Side-chain edits in a minibinder designed against a Lysobacter DUF3304 protein

The starting design was an 83-residue minibinder that sat with its second strand alongside a strand of the target, a DUF3304 domain-containing protein from Lysobacter. All structures were generated by a model, and the effects on binding were predicted from those interfaces rather than measured.

Target sequence: MSLWKNPLMILLCAGTMALAACEDPMTIASITGYNHNTEASGLYVQGFSVDDAAGSNAEPEAGAGATCCVQIPKRWHPGLQAKVKWSYSRLANDKRPIPPPREATVDIPDYNARGPGSLQVHFYPGDKLKIVISSLGIEHPYYPMSETDKRPWQTSKERLEYLRANPEQKD

Starting binder sequence: GYILIPKDAPLTLDNLIIGQRYLLVDKDGKVLAEYKAKHLRVNSDNDYIVSFLRPDGKTVDFYIDPKDKTVNTSKDDKSIKAL

Computed backbone of the complex, before any changes:
Amino acid sequence: MSLWKNPLMILLCAGTMALAACEDPMTIASITGYNHNTEASGLYVQGFSVDDAAGSNAEPEAGAGATCCVQIPKRWHPGLQAKVKWSYSRLANDKRPIPPPREATVDIPDYNARGPGSLQVHFYPGDKLKIVISSLGIEHPYYPMSETDKRPWQTSKERLEYLRANPEQKD
Amino acid sequence: GYILIPKDAPLTLDNLIIGQRYLLVDKDGKVLAEYKAKHLRVNSDNDYIVSFLRPDGKTVDFYIDPKDKTVNTSKDDKSIKAL
């Protein structure tokens, strides 16, 4: 009853509504990854995190298992980034040096065309990373990564031929 | 916590056999799962890590305690936070 007669309460309500209207909606994404380091390199991704949310491990030329979870905006905006920390391991009988733990702030590419999906961290030789947010796996023809960057994985030829034969299906 | 045990002794770095099956048991000795030792790895801090294959086909990592060389199944395995 007194809420509308109190100008301080009206101002607080107006302020909170304005702040809520400016906030981006968030969703929860699982975390996966791909270790593009070669079998010959013998570099395992021992573990990683994305903004302190834990990922899994990944053998050379293999994917990391899915983990839960990191928050991402439902809609991408320019400048969106994530902080990735990761470490390496080697088989115990491999005497080569093990690189120290690393961290990097990594740009997140635009995912608005297909909407949010899992956050997928790609680990490349030389401590280089890429992030993809997508509902697709790396072999899907619409996965947003060049064939060079997908190695050793490749686009599924069967699925590509299906989509070419069914052009009414978007993307 | 849970431990992986050989039939007659605690599992340690010295008695671990890659390819061998082991039991995950609780503190009361109840068998929770059977794991298969997949590989032994080392990180840049010289921590030893053993990977086990679970019955569902997924893997799980356990660190080796540097003091008594046991497979540490009771430690908080938030190793990814330690990047």
């Amino acid at each position: 009853m007194s809420l509308w007669k109190n100008p301080l309460m009206i101002l607080l309500c107006a302020g909170t509504m304005a702040l809520a209207a400016c906030e981006d909606p968030m969703t929860i994404a699982s975390i996966t990854g791909y270790n593009h380091n070669t079998e010959a390199s013998g570099l395992y991704v021992q573990g990683f995190s994305v903004d302190d949310a834990a990922g899994s491990n990944a053998e050379p030329e293999a994917g990391a298992g899915a983990t839960c979870c990191v928050q991402i905006p439902k809609r991408w905006h320019p400048g969106l980034q994530a902080k990735v920390k990761w470490s390496y391991s080697r088989l115990a009988n491999d005497k080569r040096p093990i690189p120290p733990p690393r961290e990097a702030t990594v740009d997140i590419p635009d995912y608005n065309a297909r909407g949010p999906g899992s956050l997928q961290v790609h680990f490349y030789p030389g401590d280089k990373l890429k992030i993809v947010i997508s509902s697709l796996g790396i072999e899907h023809p619409y996965y947003p990564m060049s064939e060079t960057d997908k190695r050793p994985w490749q686009t599924s030829k069967e699925r590509l031929e299906y989509l070419r034969a069914n052009p009414e299906q978007k993307d | 916590g849970y431990i992986l045990i050989p039939k007659d002794a605690p599992l340690t770095l010295d008695n671990l056999i890659i390819g061998q099956r082991y039991l995950l048991v609780d503190k009361d000795g109840k068998v929770l799962a059977e794991y298969k030792a997949k590989h032994l790895r080392v990180n840049s801090d010289n921590d030893y890590i053993v990977s086990f294959l679970r019955p569902d086909g997924k893997t799980v990592d356990f660190y080796i305690d540097p003091k008594d060389k046991t497979v540490n199944t009771s430690k908080d395995d938030k190793s990814i936070k330690a990047l």

Binder Leu40 and Val42 formed backbone hydrogen bonds with target Ala92 and Arg90. Between them, binder Arg41 lay across target Tyr44, Ser89, Arg90 and Leu91 and hydrogen-bonded to Gln46 and Ser89. Binder His39 rested on target Tyr44 and Leu91, and binder Lys38 formed a salt bridge with target Glu59. From neighbouring strands, binder Ile49 touched target Gln46, and binder Asp61 hydrogen-bonded to target Gln46 and Asn57. Each mutant was made from and compared with the parent, the best design up to that point.

The mutant R41H+I49T+L83M was far less likely to bind, by the model. It could not be placed on the target with confidence, so its contacts were unknown. Histidine lacks the reach of arginine, and threonine offers less nonpolar surface than isoleucine, so the edits at 41 and 49 may have undermined the region around target Gln46. Binder Leu83 had made no lasting contact. The starting design remained the parent.

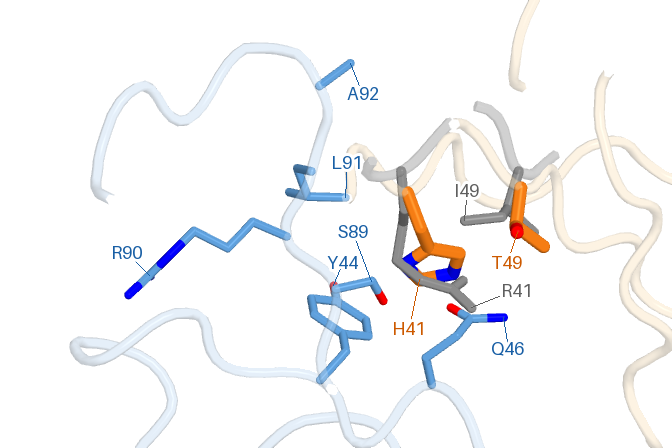
R41H and I49T, laid onto the earlier design's pose near target Tyr44, Gln46 and Ser89 to Ala92, with old side chains gray, new ones orange and target residues blue. These views use one predicted model apiece and draw its polar contacts as dashes; the description keeps to bonds found in a majority of the models.

I80Q+L83E left predicted binding about the same. Neither binder position engaged the target steadily before or after, which probably explained why polar side chains could replace hydrophobic ones there. The edits were not kept.

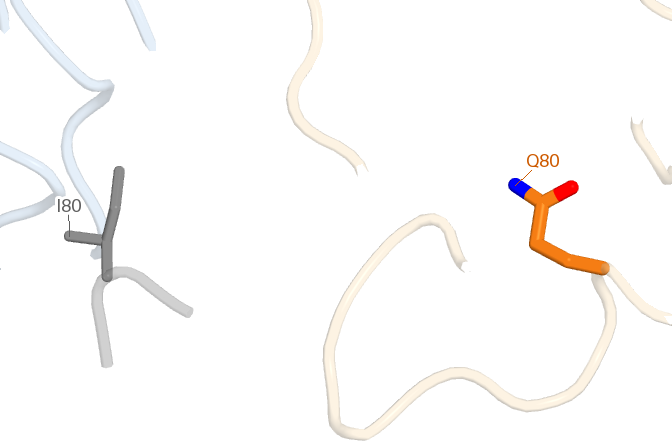
I80Q, with the old binder laid onto the new pose and no target residue near enough to draw.

R41L+D61N was predicted to bind better and became the parent. Binder Leu41 gave up the arginine's hydrogen bonds but still covered target Tyr44, Ser89, Arg90 and Leu91. An aromatic ring and a leucine make a natural setting for a nonpolar side chain, and the edit also removed a positive charge near target Arg90. Binder Asn61 kept the hydrogen bond to target Gln46 and lay against Asn57. Elsewhere, binder His39 gained a hydrogen bond to target Tyr44, and binder Lys38 and Lys58 settled against target Glu59 and Ala64, respectively. The two edits shared the credit.

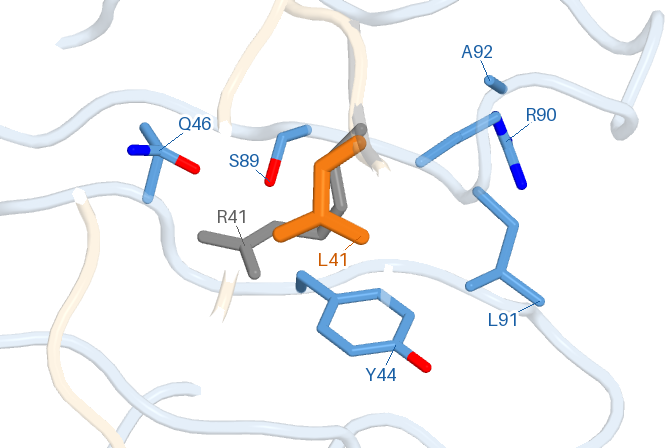
R41L among target Tyr44, Gln46 and Ser89 to Ala92.

V60T+D77F made no appreciable difference to predicted binding and was set aside. Binder Thr60, similar in shape to valine, only grazed target Asn57, as its predecessor had. Position 77, in a binder loop, had no stable contact with either side chain.

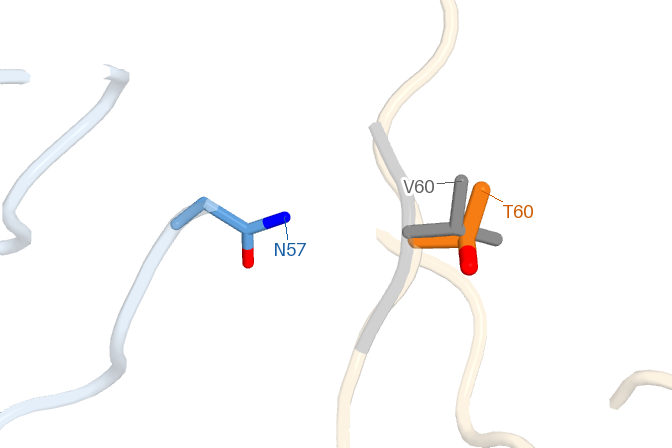
V60T beside target Asn57.

H39D+S44E+T70E was about as likely to bind as the parent, by the model. Binder Asp39 stayed against target Leu91, but lost the histidine's hydrogen bonds to Tyr44 and Glu59 and put a negative charge near the latter. The longer binder Glu44 reached target Pro101 as well as Ile98, binder Asn61 gained hydrogen bonds to target Asn57, and position 70 stayed out of the interface. Gains may have offset losses, or His39 may have mattered less than its contacts suggested. The parent was retained.

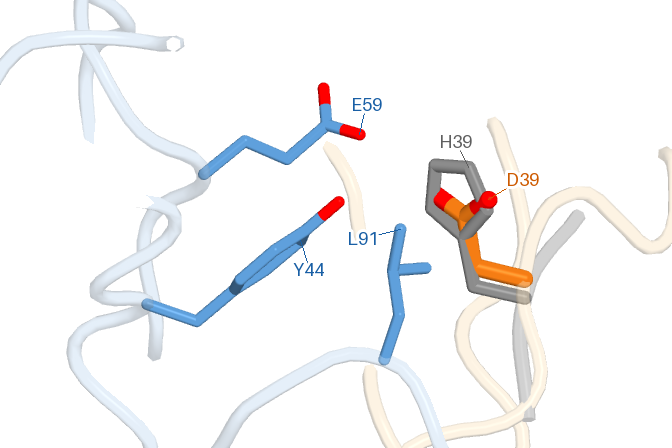
H39D with target Tyr44, Glu59 and Leu91.

K38L+L41F+V42A was predicted to diminish binding sharply and was discarded. Binder Leu38 could not form the salt bridge to target Glu59, and neighbouring His39 lost its hold on target Tyr44 and Glu59. Binder Phe41 touched the same residues as leucine had, and Ala42 kept the backbone bond to target Arg90. The missing charge pair was a plausible cause, although the bulkier ring or alanine's weaker preference for strands could have contributed.

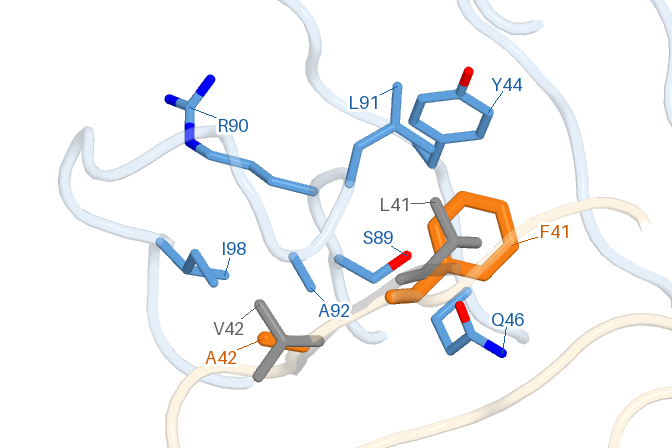
L41F and V42A near target Tyr44, Gln46, Ser89 to Ala92 and Ile98.

The model predicted worse binding for K38E+Y63F, so the parent stood. Binder Glu38 carried the same charge as target Glu59 and no longer engaged it. Hydrogen bonds from binder His39 to target Tyr44 and from binder Thr59 to the target's Asn57 were among the other losses. Binder position 63 only brushed target Gln46 with either ring, which made the charge reversal the likelier explanation.

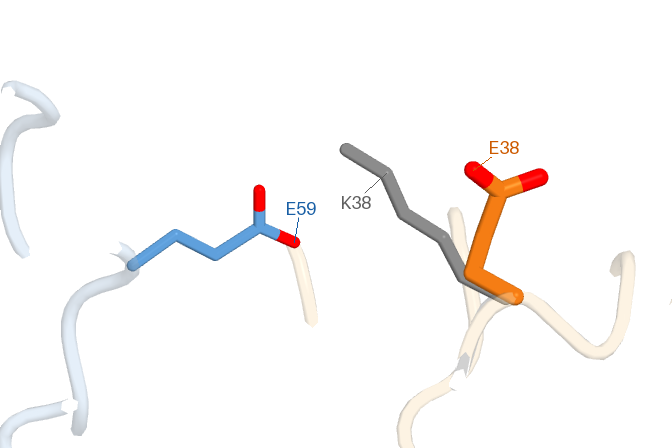
K38E and target Glu59.

L41R+S44E+T59G was predicted to bind much worse and was not carried forward. Binder Arg41 recovered its hydrogen bonds to target Gln46 and Ser89, but the His39 bond to target Tyr44 disappeared. Binder Thr59, in the fourth strand, had hydrogen-bonded to target Asn57 and leaned on Glu59. Glycine kept none of these contacts, perhaps because it both removed the side chain and loosened the strand. Since S44E had appeared in a neutral mutant, suspicion fell mainly on the other two edits.

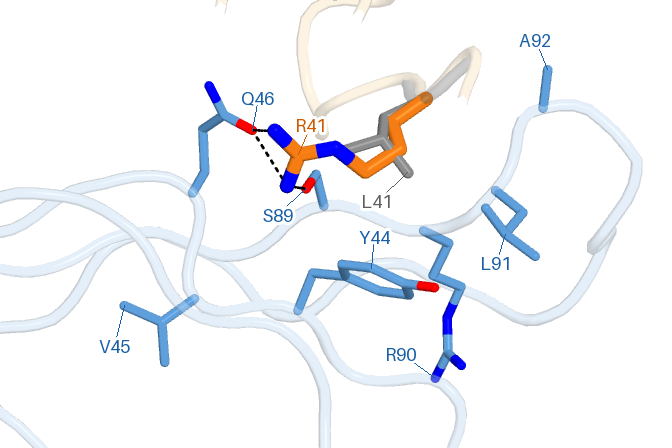
L41R near target Tyr44, Val45, Gln46 and Ser89 to Ala92.

By the model, H39K+V60N+N61E was much less likely to bind, and it too was dropped. Binder Lys39 kept contact with target Tyr44 and Leu91 but, despite its positive charge, did not pair with Glu59. Binder Asn60 lost the faint contact with target Asn57. Binder Glu61, longer than asparagine and charged, lost the hydrogen bond to target Gln46 and only skimmed that residue and Asn57. A new bond from binder Tyr63 to target Gln46 evidently did not compensate. This suggested that position 61 suited a short polar side chain, though the edit was not isolated.

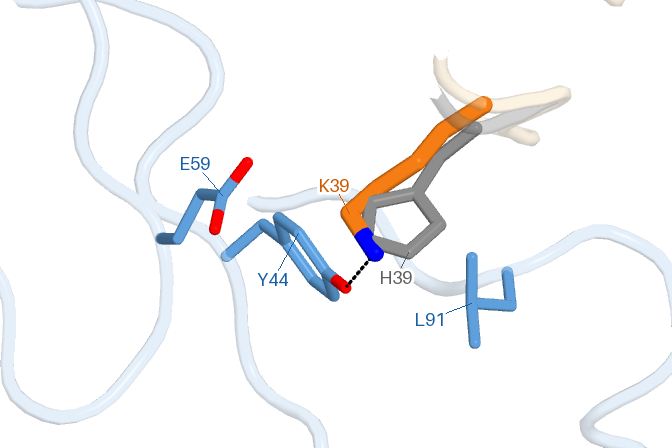
H39K with target Tyr44, Glu59 and Leu91.

H39N+L41R was predicted to diminish binding, leaving the parent in place. Binder Asn39 retained only the contact with target Leu91. Arg41 again made its hydrogen bonds, while binder Lys58 came away from target Ala64 and Gly65. Because the similarly sized aspartate had been tolerated at 39, the return of arginine was the more probable cause. Its extra hydrogen bonds may not have repaid the cost of placing a charge on a partly nonpolar patch.

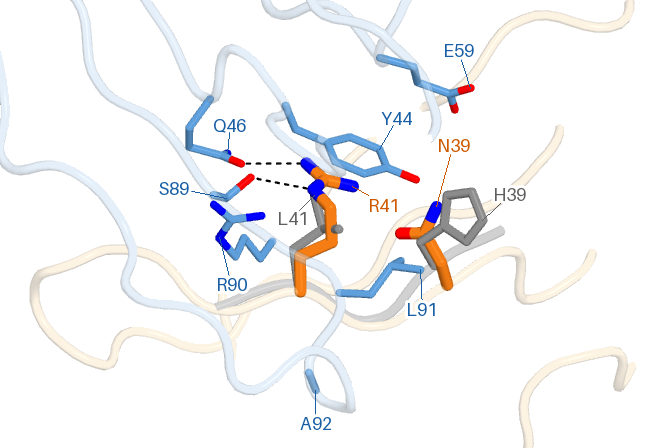
L41R and H39N near target Tyr44, Gln46, Glu59 and Ser89 to Ala92.

V42Y+K58N was predicted to bind far worse and was rejected. Binder Tyr42 kept the backbone bond to target Arg90 and added contact with Ala92. Binder Lys58 had stretched along target Gly63, Ala64 and Gly65, whereas the shorter asparagine met only Gly65. Binder His39 also lost its hydrogen bonds. Reduced coverage of the target's glycine-rich stretch and a bulky ring in the paired strand were both possible causes.

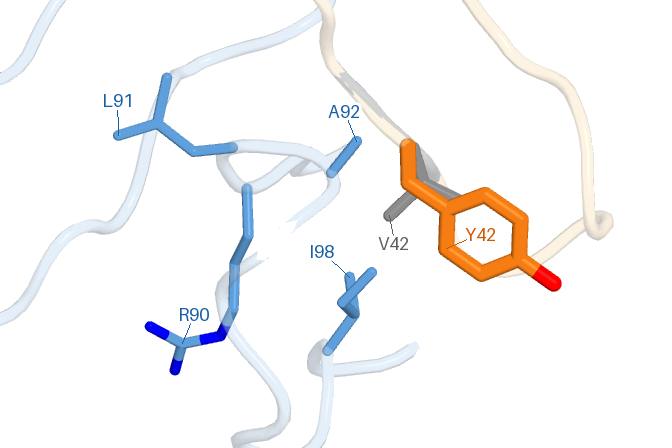
V42Y beside target Arg90, Leu91, Ala92 and Ile98.

L40H+V42L was less likely to bind, by the model, and was not adopted. Both backbone bonds survived. Binder His40 lost the leucine's snug contact with target Ala92, although Leu42 and Tyr48 now reached that residue, and binder His39 lost its bond to target Glu59. The strand may have fitted less well with a polar ring at 40, or without valine's strand-favouring branch at the beta carbon at 42.

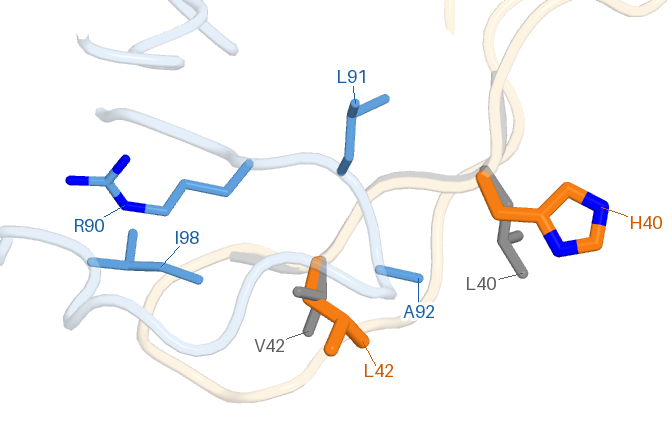
V42L and L40H beside target Arg90, Leu91, Ala92 and Ile98.

With H39D+V60T, predicted binding was essentially unchanged, and the parent was kept. Binder Asp39 again sat near the like charge of target Glu59 and touched Leu91, this time also hydrogen-bonding to Tyr44. Binder Thr60 remained at the fringe of target Asn57. A second neutral result with aspartate implied that histidine was dispensable at 39, although the contacts did not explain why the charge clash cost so little.

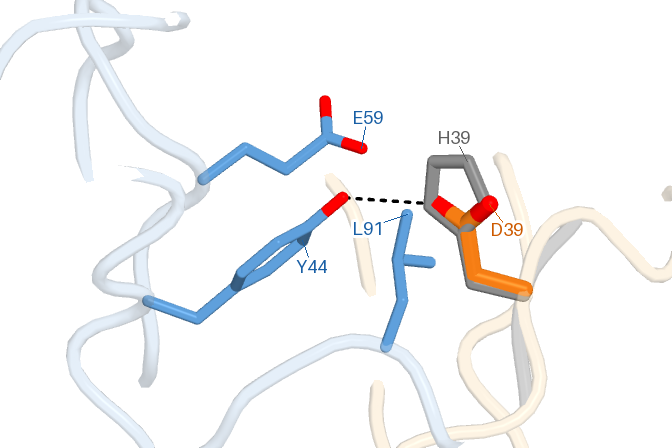
H39D near target Tyr44, Glu59 and Leu91.

V42I+N43D+K58F was predicted to boost binding and became the new parent. Binder Ile42 kept valine's beta branch and the backbone bond to target Arg90 while extending to Ala92. Binder Asp43, like asparagine, had only marginal contact with target Tyr88, Ser89 and Ile98. Binder Phe58 covered target Gly63 to Gly65 and also reached Arg159. A flat ring can lie close to the exposed backbone of such small residues, and it is a better neighbour for arginine than lysine is. The interface spread onto a target helix, with binder Leu53 meeting Glu158 and Asp56 forming a backbone hydrogen bond with Arg159. Binder Tyr48 also touched target Ala92. No single edit could be credited.

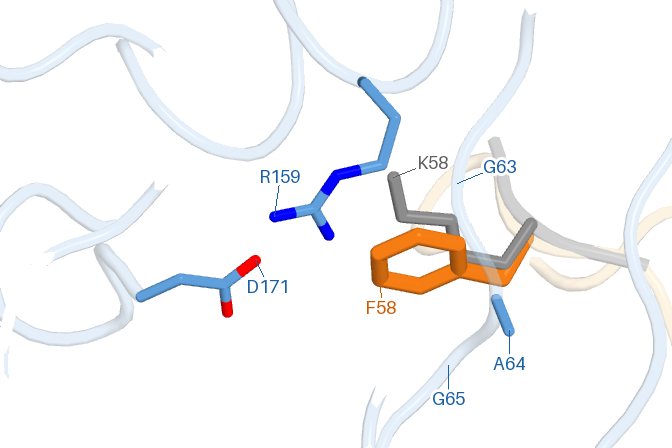
K58F, with the old binder laid onto the new pose, near target Gly63, Ala64, Gly65, Arg159 and Asp171.

I42D+V60N was predicted to bind worse than this parent and was not kept. Binder Asp42 retained the contacts with target Arg90 and Ala92, but aspartate favours strands poorly and is costly to shield from water. Binder Asn60 only grazed target Ser56 and Asn57. Next to it, Asn61 shifted its hydrogen bond to the backbone of target Gln46 and lost its backbone bond with Asn57. Either edit could have been responsible.

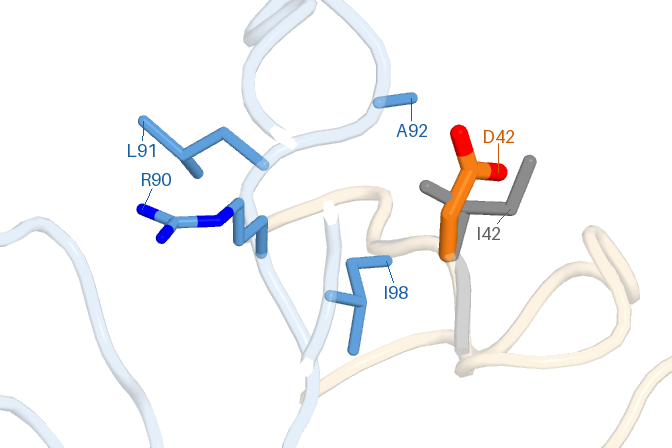
I42D beside target Arg90, Leu91, Ala92 and Ile98.

The best design overall carried R41L+V42I+N43D+K58F+D61N. It was predicted to bind far better than the starting design, with a confidently modelled interface.

Final binder sequence: GYILIPKDAPLTLDNLIIGQRYLLVDKDGKVLAEYKAKHLLIDSDNDYIVSFLRPDGFTVNFYIDPKDKTVNTSKDDKSIKAL

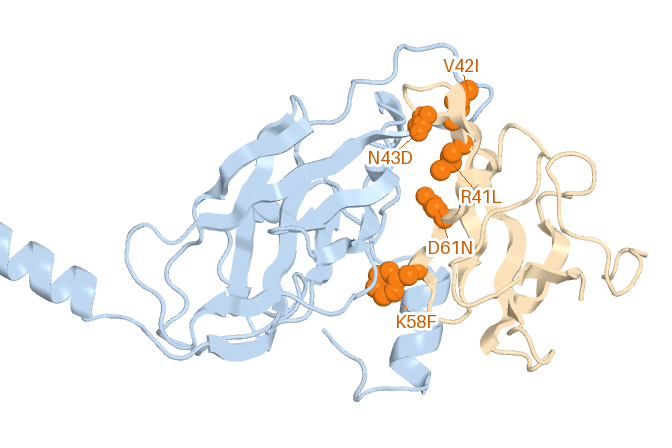
The final complex, with the target pale blue, the binder pale orange and side chains that differ from the start shown as orange spheres.

Taken together, the predictions favoured a binder strand paired with target Arg90 and Ala92 and carrying nonpolar side chains: leucine at 40, leucine at 41 over target Tyr44 and Leu91, and a beta-branched valine or isoleucine at 42. Around this core they favoured lysine at binder 38 for target Glu59, threonine at 59 and asparagine at 61 for target Asn57 and Gln46, and phenylalanine at 58 against target Gly63 to Gly65 and Arg159. Binder positions 39 and 60 tolerated aspartate and threonine, respectively, and the changes tried at 70, 77, 80 and 83 appeared to matter little. Since the edits came in groups, the warnings were inferences, but the predictions argued against removing the positive charge at 38, placing arginine or a ring at 41, departing from a beta-branched hydrophobic residue at 42, shortening 58 or 59, and putting glutamate at 61.